Side-chain changes in a nanobody against a Nocardiopsis DUF3024 protein

The target is a DUF3024 domain-containing protein from Nocardiopsis, and the sequence used may represent a single domain.

Target sequence: MTIRQERRHTLHAWPGESEDETELRLLRVRYDDHLIWRATREDMTPGAWCSQRLADAAQFSAATADELRELLEKER

Starting binder, a 116-residue nanobody numbered sequentially along its chain: QVQLQESGGGLVQAGGSLRLSCAASGNIGGIAAGGWYRQAPGKEREFVAGIVDDWIKYADSVKGRFTISRDNAKNTVYLQMNSLKPEDTAVYYCAAIDHHRTPQYWGQGTQVTVSS

Predicted complex (target, then binder):
Amino acid sequence: MTIRQERRHTLHAWPGESEDETELRLLRVRYDDHLIWRATREDMTPGAWCSQRLADAAQFSAATADELRELLEKER
Amino acid sequence: QVQLQESGGGLVQAGGSLRLSCAASGNIGGIAAGGWYRQAPGKEREFVAGIVDDWIKYADSVKGRFTISRDNAKNTVYLQMNSLKPEDTAVYYCAAIDHHRTPQYWGQGTQVTVSS
Repeated sequence: MTIRQERRHTLHAWPGESEDETELRLLRVRYDDHLIWRATREDMTPGAWCSQRLADAAQFSAATADELRELLEKER
Repeated sequence: QVQLQESGGGLVQAGGSLRLSCAASGNIGGIAAGGWYRQAPGKEREFVAGIVDDWIKYADSVKGRFTISRDNAKNTVYLQMNSLKPEDTAVYYCAAIDHHRTPQYWGQGTQVTVSS
């Protein structure tokens, strides 16, 4: 599928998108002054929700998407 | 231990191009996120470009001129710099985050000098 840019402009879940994939996409849209990703656990499953602020490379991480969102809102 | 080594810097005339490379070595499980920062004399370090998965961000000052990419098989991140301007003169640093750990790694920097 080559619709990645079009998907980046929607605020709702895309077909076939998991709940976590939707949250990641929405975080990336909202906090476009950060790089945002999921850490990979030893068993290769997704782990912590991570970000790096572009301006100074400061890092943030949290156990859930909601917790990361709260951290990033405090940094705005 | 993971080490990052930048290469590809040098002296170039305005309008020219350079390609920077940042190779990761050591006990690395793969690069989760990579990026480039730069610092000109008397200025603070500033973000240039970053890449995570297929998601890419650029500083406004380099959009359309610089392209970041990576080769996961080689654990290397690249910065293609075109249409270089004297204001791009700086030491360029790469940064990387390992897939299995959150510590950020930095290179020692490579000088880019753009003469008018």

The site on the target consists mainly of strands and connecting loops between Asp32 and Ser61, together with the helical residue Arg28. All structures and all shifts in binding are computed, and none has been checked by experiment. Each candidate is compared with the reference, the best design up to that point.

1. With I97T in CDR3, the binder is predicted to rank far above the starting design. The Ile97 binder cannot be placed reliably on the target, whereas Thr97 rests against target Trp37 and hydrogen-bonds to target Gln59. Threonine keeps a branched shape but adds a hydroxyl, which plausibly suits this partly aromatic, partly polar spot. This candidate becomes the reference.

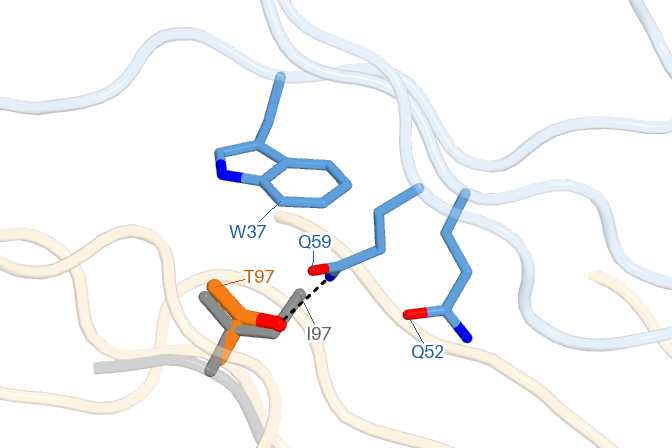
I97T near target Trp37, Gln52 and Gln59, with the old side chain in gray, the new one in orange and target residues in blue. The close-ups each come from a single predicted structure, whose polar contacts are dashed; the description keeps to bonds found in a majority of the models.

2. The G50I variant, in CDR2, is expected to leave the binder far less able to bind. Gly50 only grazes target Leu35, and with isoleucine the model finds no dependable binding arrangement. There may be no room for a branched side chain here. Gly50 stays.

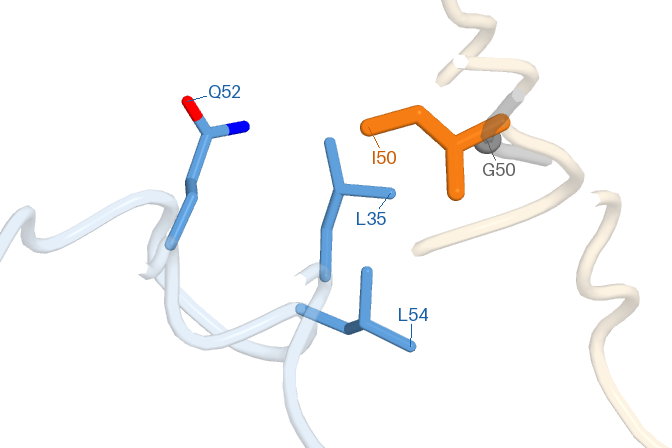
G50I with target Leu35, Gln52 and Leu54.

3. The CDR1 change G30F is predicted to roughly match the reference. Neither residue makes lasting contact with the target, so the added ring appears to have no partner. Elsewhere, binder Trp55 meets target His34 and Leu35, and binder His99 meets target Thr40, without evident benefit. The change is not kept.

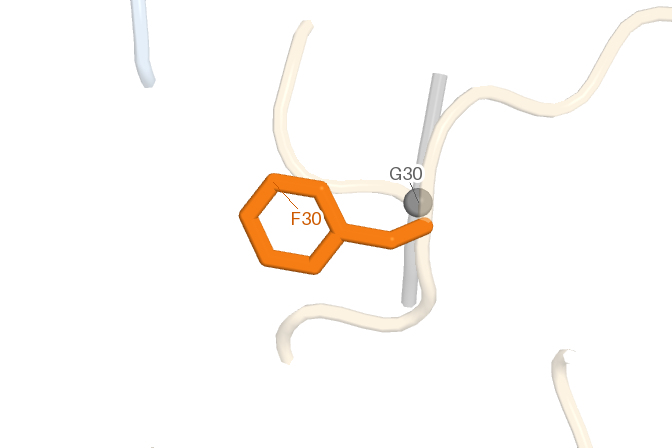
G30F, with no target residue near enough to draw.

4. Here G34D, also in CDR1, is examined, and predicted binding is greatly diminished. Gly34 makes only glancing contact with target Leu35, and the Asp34 variant has no reliable placement. Added bulk or a partly buried charge could be responsible, but the contacts do not settle this. Gly34 stays.

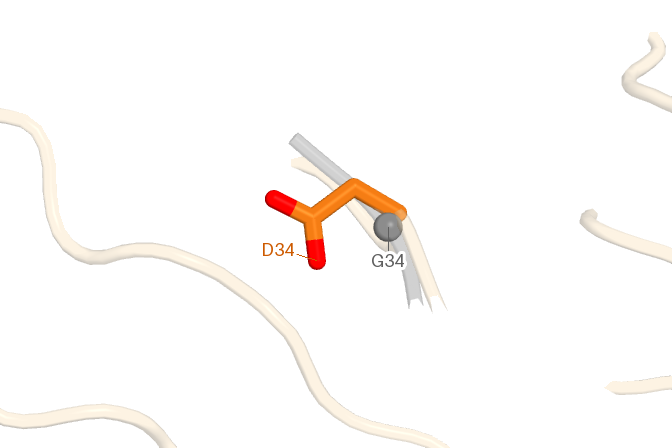
G34D laid onto the reference pose, with no target residue near enough to draw.

5. If the binder is given T97D, it is predicted to bind far worse. Thr97 engages target Trp37 and Gln59, while aspartate leaves no credible complex. Since isoleucine also fares poorly, the position seems to need a small, uncharged hydrogen-bonding group, and polarity alone is not enough. Thr97 stays.

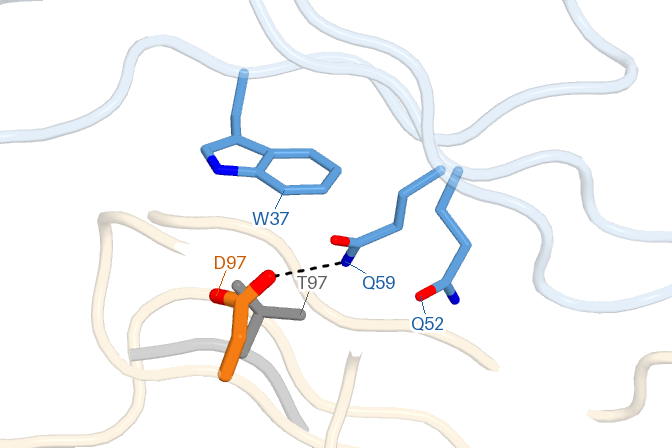
T97D with target Trp37, Gln52 and Gln59.

6. With H100E in CDR3, the binder is expected to rank alongside the reference. His100 hydrogen-bonds to the backbone of target Thr40 and lies against Thr40 and Met44; Glu100 instead sits near the like charge of target Glu42. New contacts elsewhere, from binder Ala32 to target Trp37 and binder Trp55 to target His34 and Leu35, may offset this. His100 stays.

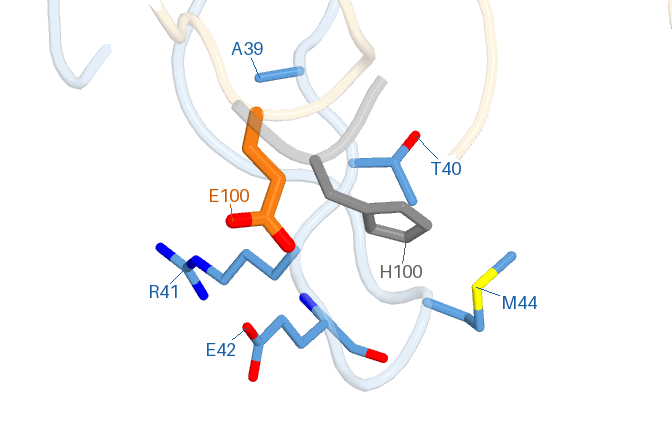
H100E with target Thr40, Glu42 and Met44.

7. The A33Y variant, in CDR1, is predicted to leave the binder less able to bind. Ala33 touches target Trp37, while tyrosine also reaches target Leu35 and Gln52, hydrogen-bonding to the latter. Binder Trp55 gains contact with target Leu35 and Ile36, but binder His100 no longer rests against target Thr40. The large ring may nudge the binder out of position. Ala33 stays.

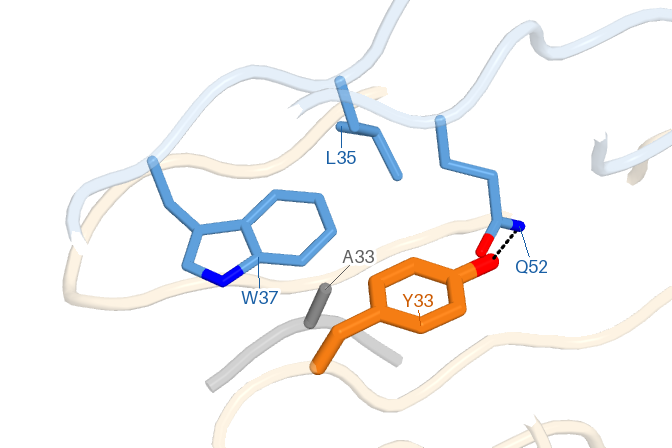
A33Y with target Leu35, Trp37 and Gln52.

8. The CDR2 change V52D is predicted to underperform the reference. Val52 sits against target Leu35 and Trp37. Aspartate keeps Leu35, gives up Trp37, hydrogen-bonds to the target's Ile36 backbone and forms a salt bridge with target Arg28. Binder Asp54 also pairs with Arg28 and binder Ala32 reaches Trp37, but binder Asp53 loses its Arg28 bridge. The rearranged charge pairs apparently fail to repay the lost hydrophobic fit. Val52 stays.

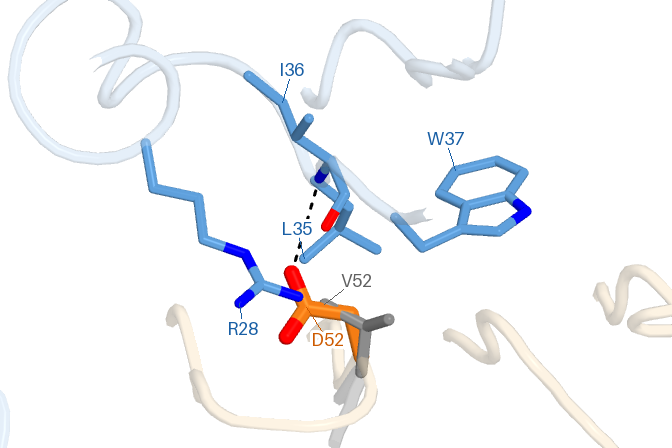
V52D with target Arg28, Leu35, Ile36 and Trp37.

9. Here T102S in CDR3 is examined, and predicted binding is essentially unaffected. Both residues merely brush target Gln59, so the threonine methyl probably contributes little. Binder Ala32 gains contact with target Trp37, to no clear advantage. The reference is unchanged.

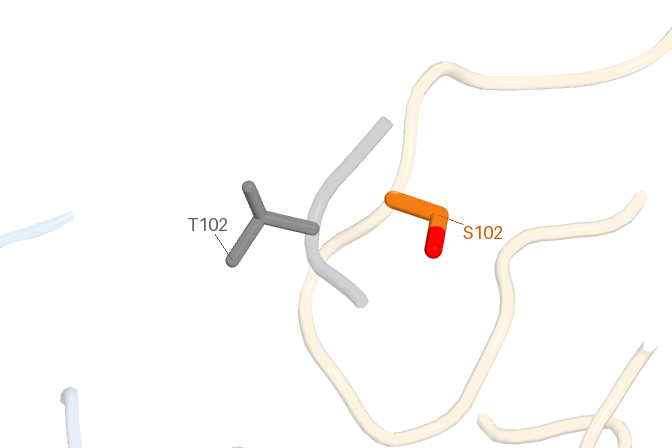
T102S, with no target residue near enough to draw.

10. If the binder is given A33P, it is predicted to bind better. Proline keeps alanine's contact with target Trp37 and adds target Leu35. The backbone of binder Ala32 now hydrogen-bonds to Trp37, and binder Trp55 meets target His34 and Leu35, although binder Thr97 loses touch with Trp37. The compact ring may stiffen CDR1 in a suitable shape. This candidate becomes the reference.

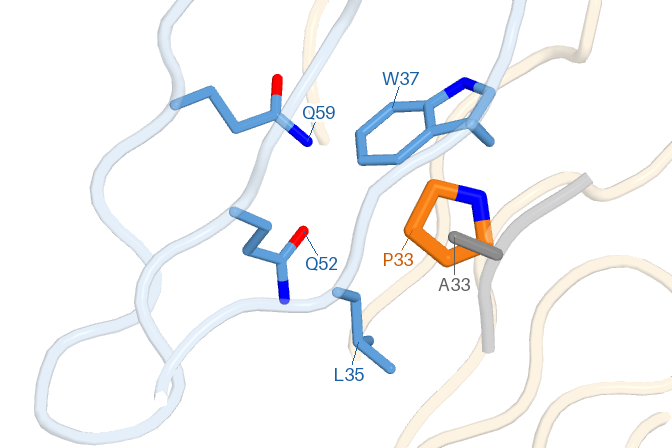
A33P with target Leu35, Trp37, Gln52 and Gln59.

11. With R101G in CDR3, the binder is computed to rank far below the reference. Arg101 only skims target Ala39, yet removing its side chain leaves no trustworthy model of the complex. That light contact does not explain so large a loss, and glycine may also loosen the loop. Arg101 stays.

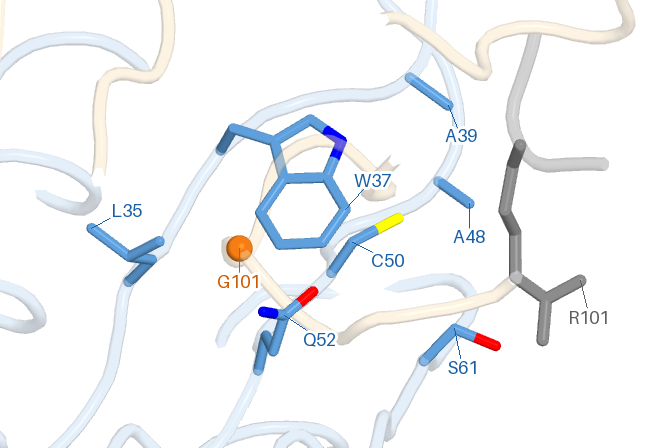
R101G laid onto the reference pose, with target residues including Ala39, Cys50 and Ser61.

12. The P33M variant is expected to leave the binder less able to bind. Methionine retains target Leu35 and Trp37 and extends to target Gln52. Binder Thr97 regains Trp37, but the hydrogen bond from binder Ala32 disappears, as does a contact between binder His100 and target Glu42. As with tyrosine, a side chain long enough to reach Gln52 seems to fit less well than a compact one. Pro33 stays.

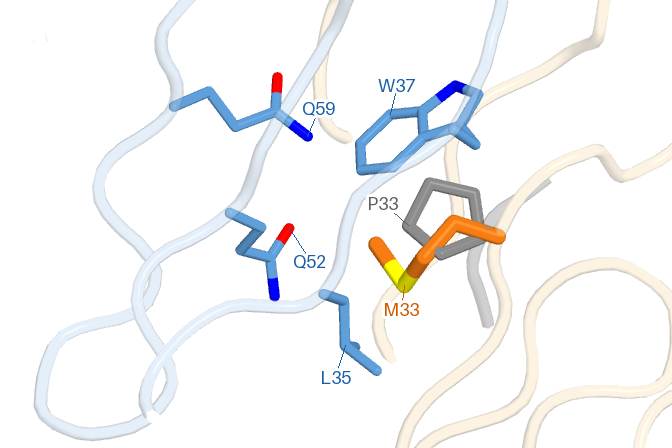
P33M with target Leu35, Trp37, Gln52 and Gln59.

13. The change V52L is predicted to fall far short of the reference. Valine fits against target Leu35 and Trp37, whereas the leucine variant cannot be positioned with confidence. Taken with the aspartate result, this suggests that the spot selects for valine's size and branching as well as its hydrophobicity. Val52 stays.

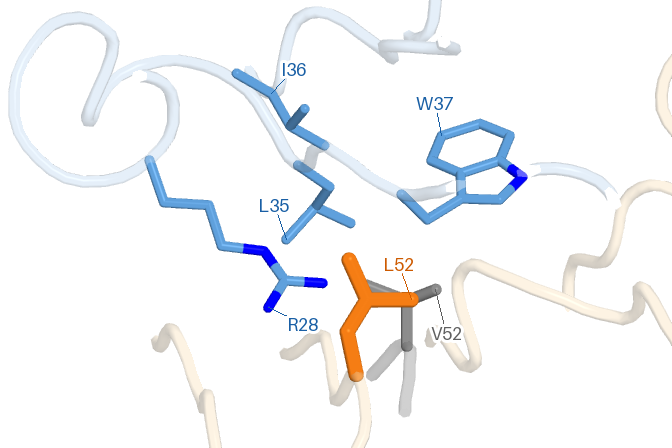
V52L with target Arg28, Leu35, Ile36 and Trp37.

14. Here R101L is examined, and predicted binding is sharply diminished. Arginine's light contact with target Ala39 again gives way to an unresolved complex. Leucine supplies bulk that glycine lacks and still fares badly, so arginine's reach, charge or hydrogen bonding is probably what matters. Arg101 stays.

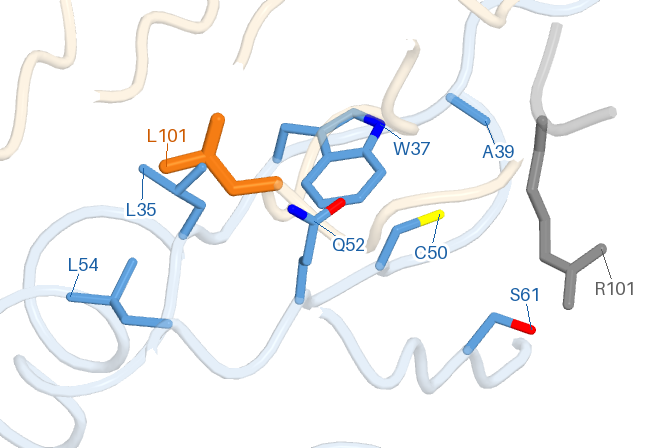
R101L laid onto the reference pose, with target residues including Ala39, Cys50 and Ser61.

15. If the binder is given W55E in CDR2, it is predicted to bind better. Trp55 spreads over target Arg28, His34, Leu35 and Ile36, while glutamate touches only Arg28 and forms a salt bridge with it. Binder Pro33 also loses contact with target Leu35. A complementary charge appears to be worth more here than broad aromatic coverage. This candidate becomes the reference.

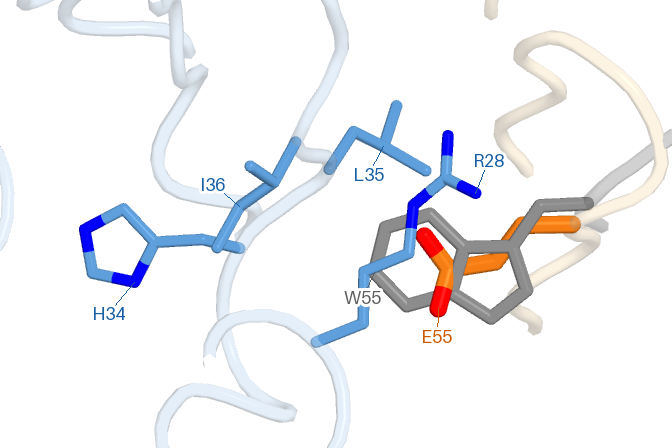
W55E with target Arg28, His34, Leu35 and Ile36.

16. With H99D in CDR3, the binder is expected to rank far below the reference. His99 shares a backbone-to-backbone hydrogen bond with target Thr40; with aspartate, the binder shifts and residue 99 only brushes target Ala39 and Thr40. The histidine side chain may help hold the loop where that bond can form. His99 stays.

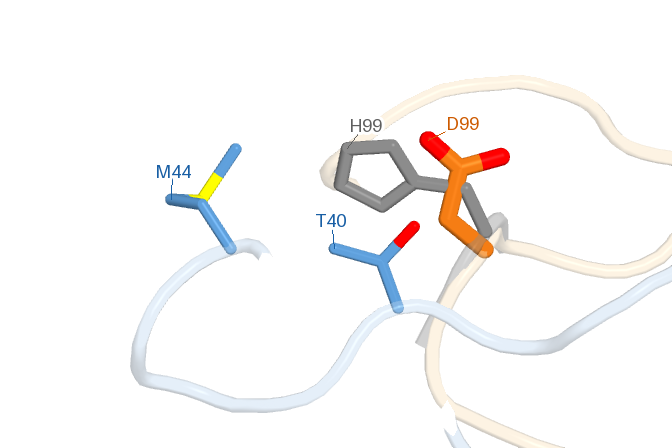
H99D with target Thr40 and Met44.

The best design overall is candidate 15, which carries I97T, A33P and W55E. It is predicted to bind far better than the starting design, and its interface is modelled with confidence.

Final sequence: QVQLQESGGGLVQAGGSLRLSCAASGNIGGIAPGGWYRQAPGKEREFVAGIVDDEIKYADSVKGRFTISRDNAKNTVYLQMNSLKPEDTAVYYCAATDHHRTPQYWGQGTQVTVSS

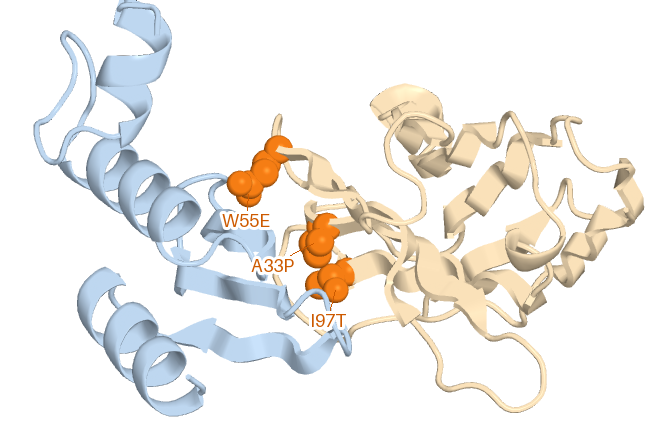
The final complex, with the target in pale blue, the binder in pale orange and side chains that differ from the start as orange spheres.

The predictions favor compact nonpolar binder residues around target Leu35 and Trp37: Val52 meets both, while Ala32 and Pro33 meet Trp37. Target Arg28 appears best served by acidic residues at binder positions 53 and 55. In CDR3, the models favor the small hydroxyl of Thr97 for target Gln59, and His99 for the backbone bond to target Thr40. They also favor Arg101, which in the final complex lies against target Ala39, Cys50 and Ser61 and hydrogen-bonds to Ser61.

Binder Tyr37, Phe47, Lys57, Gln104 and Trp106 complete the interface, chiefly around target Leu54 and Ala57, but their importance is untested. Binder positions 30, 100 and 102 tolerate the changes tried without a predicted gain. The predictions argue against long side chains at binder position 33, leucine at 52, aspartate at 52, 97 or 99, and replacing Gly34, Gly50 or Arg101. Overall, they favor close fit and well-placed polar partners over added contact area.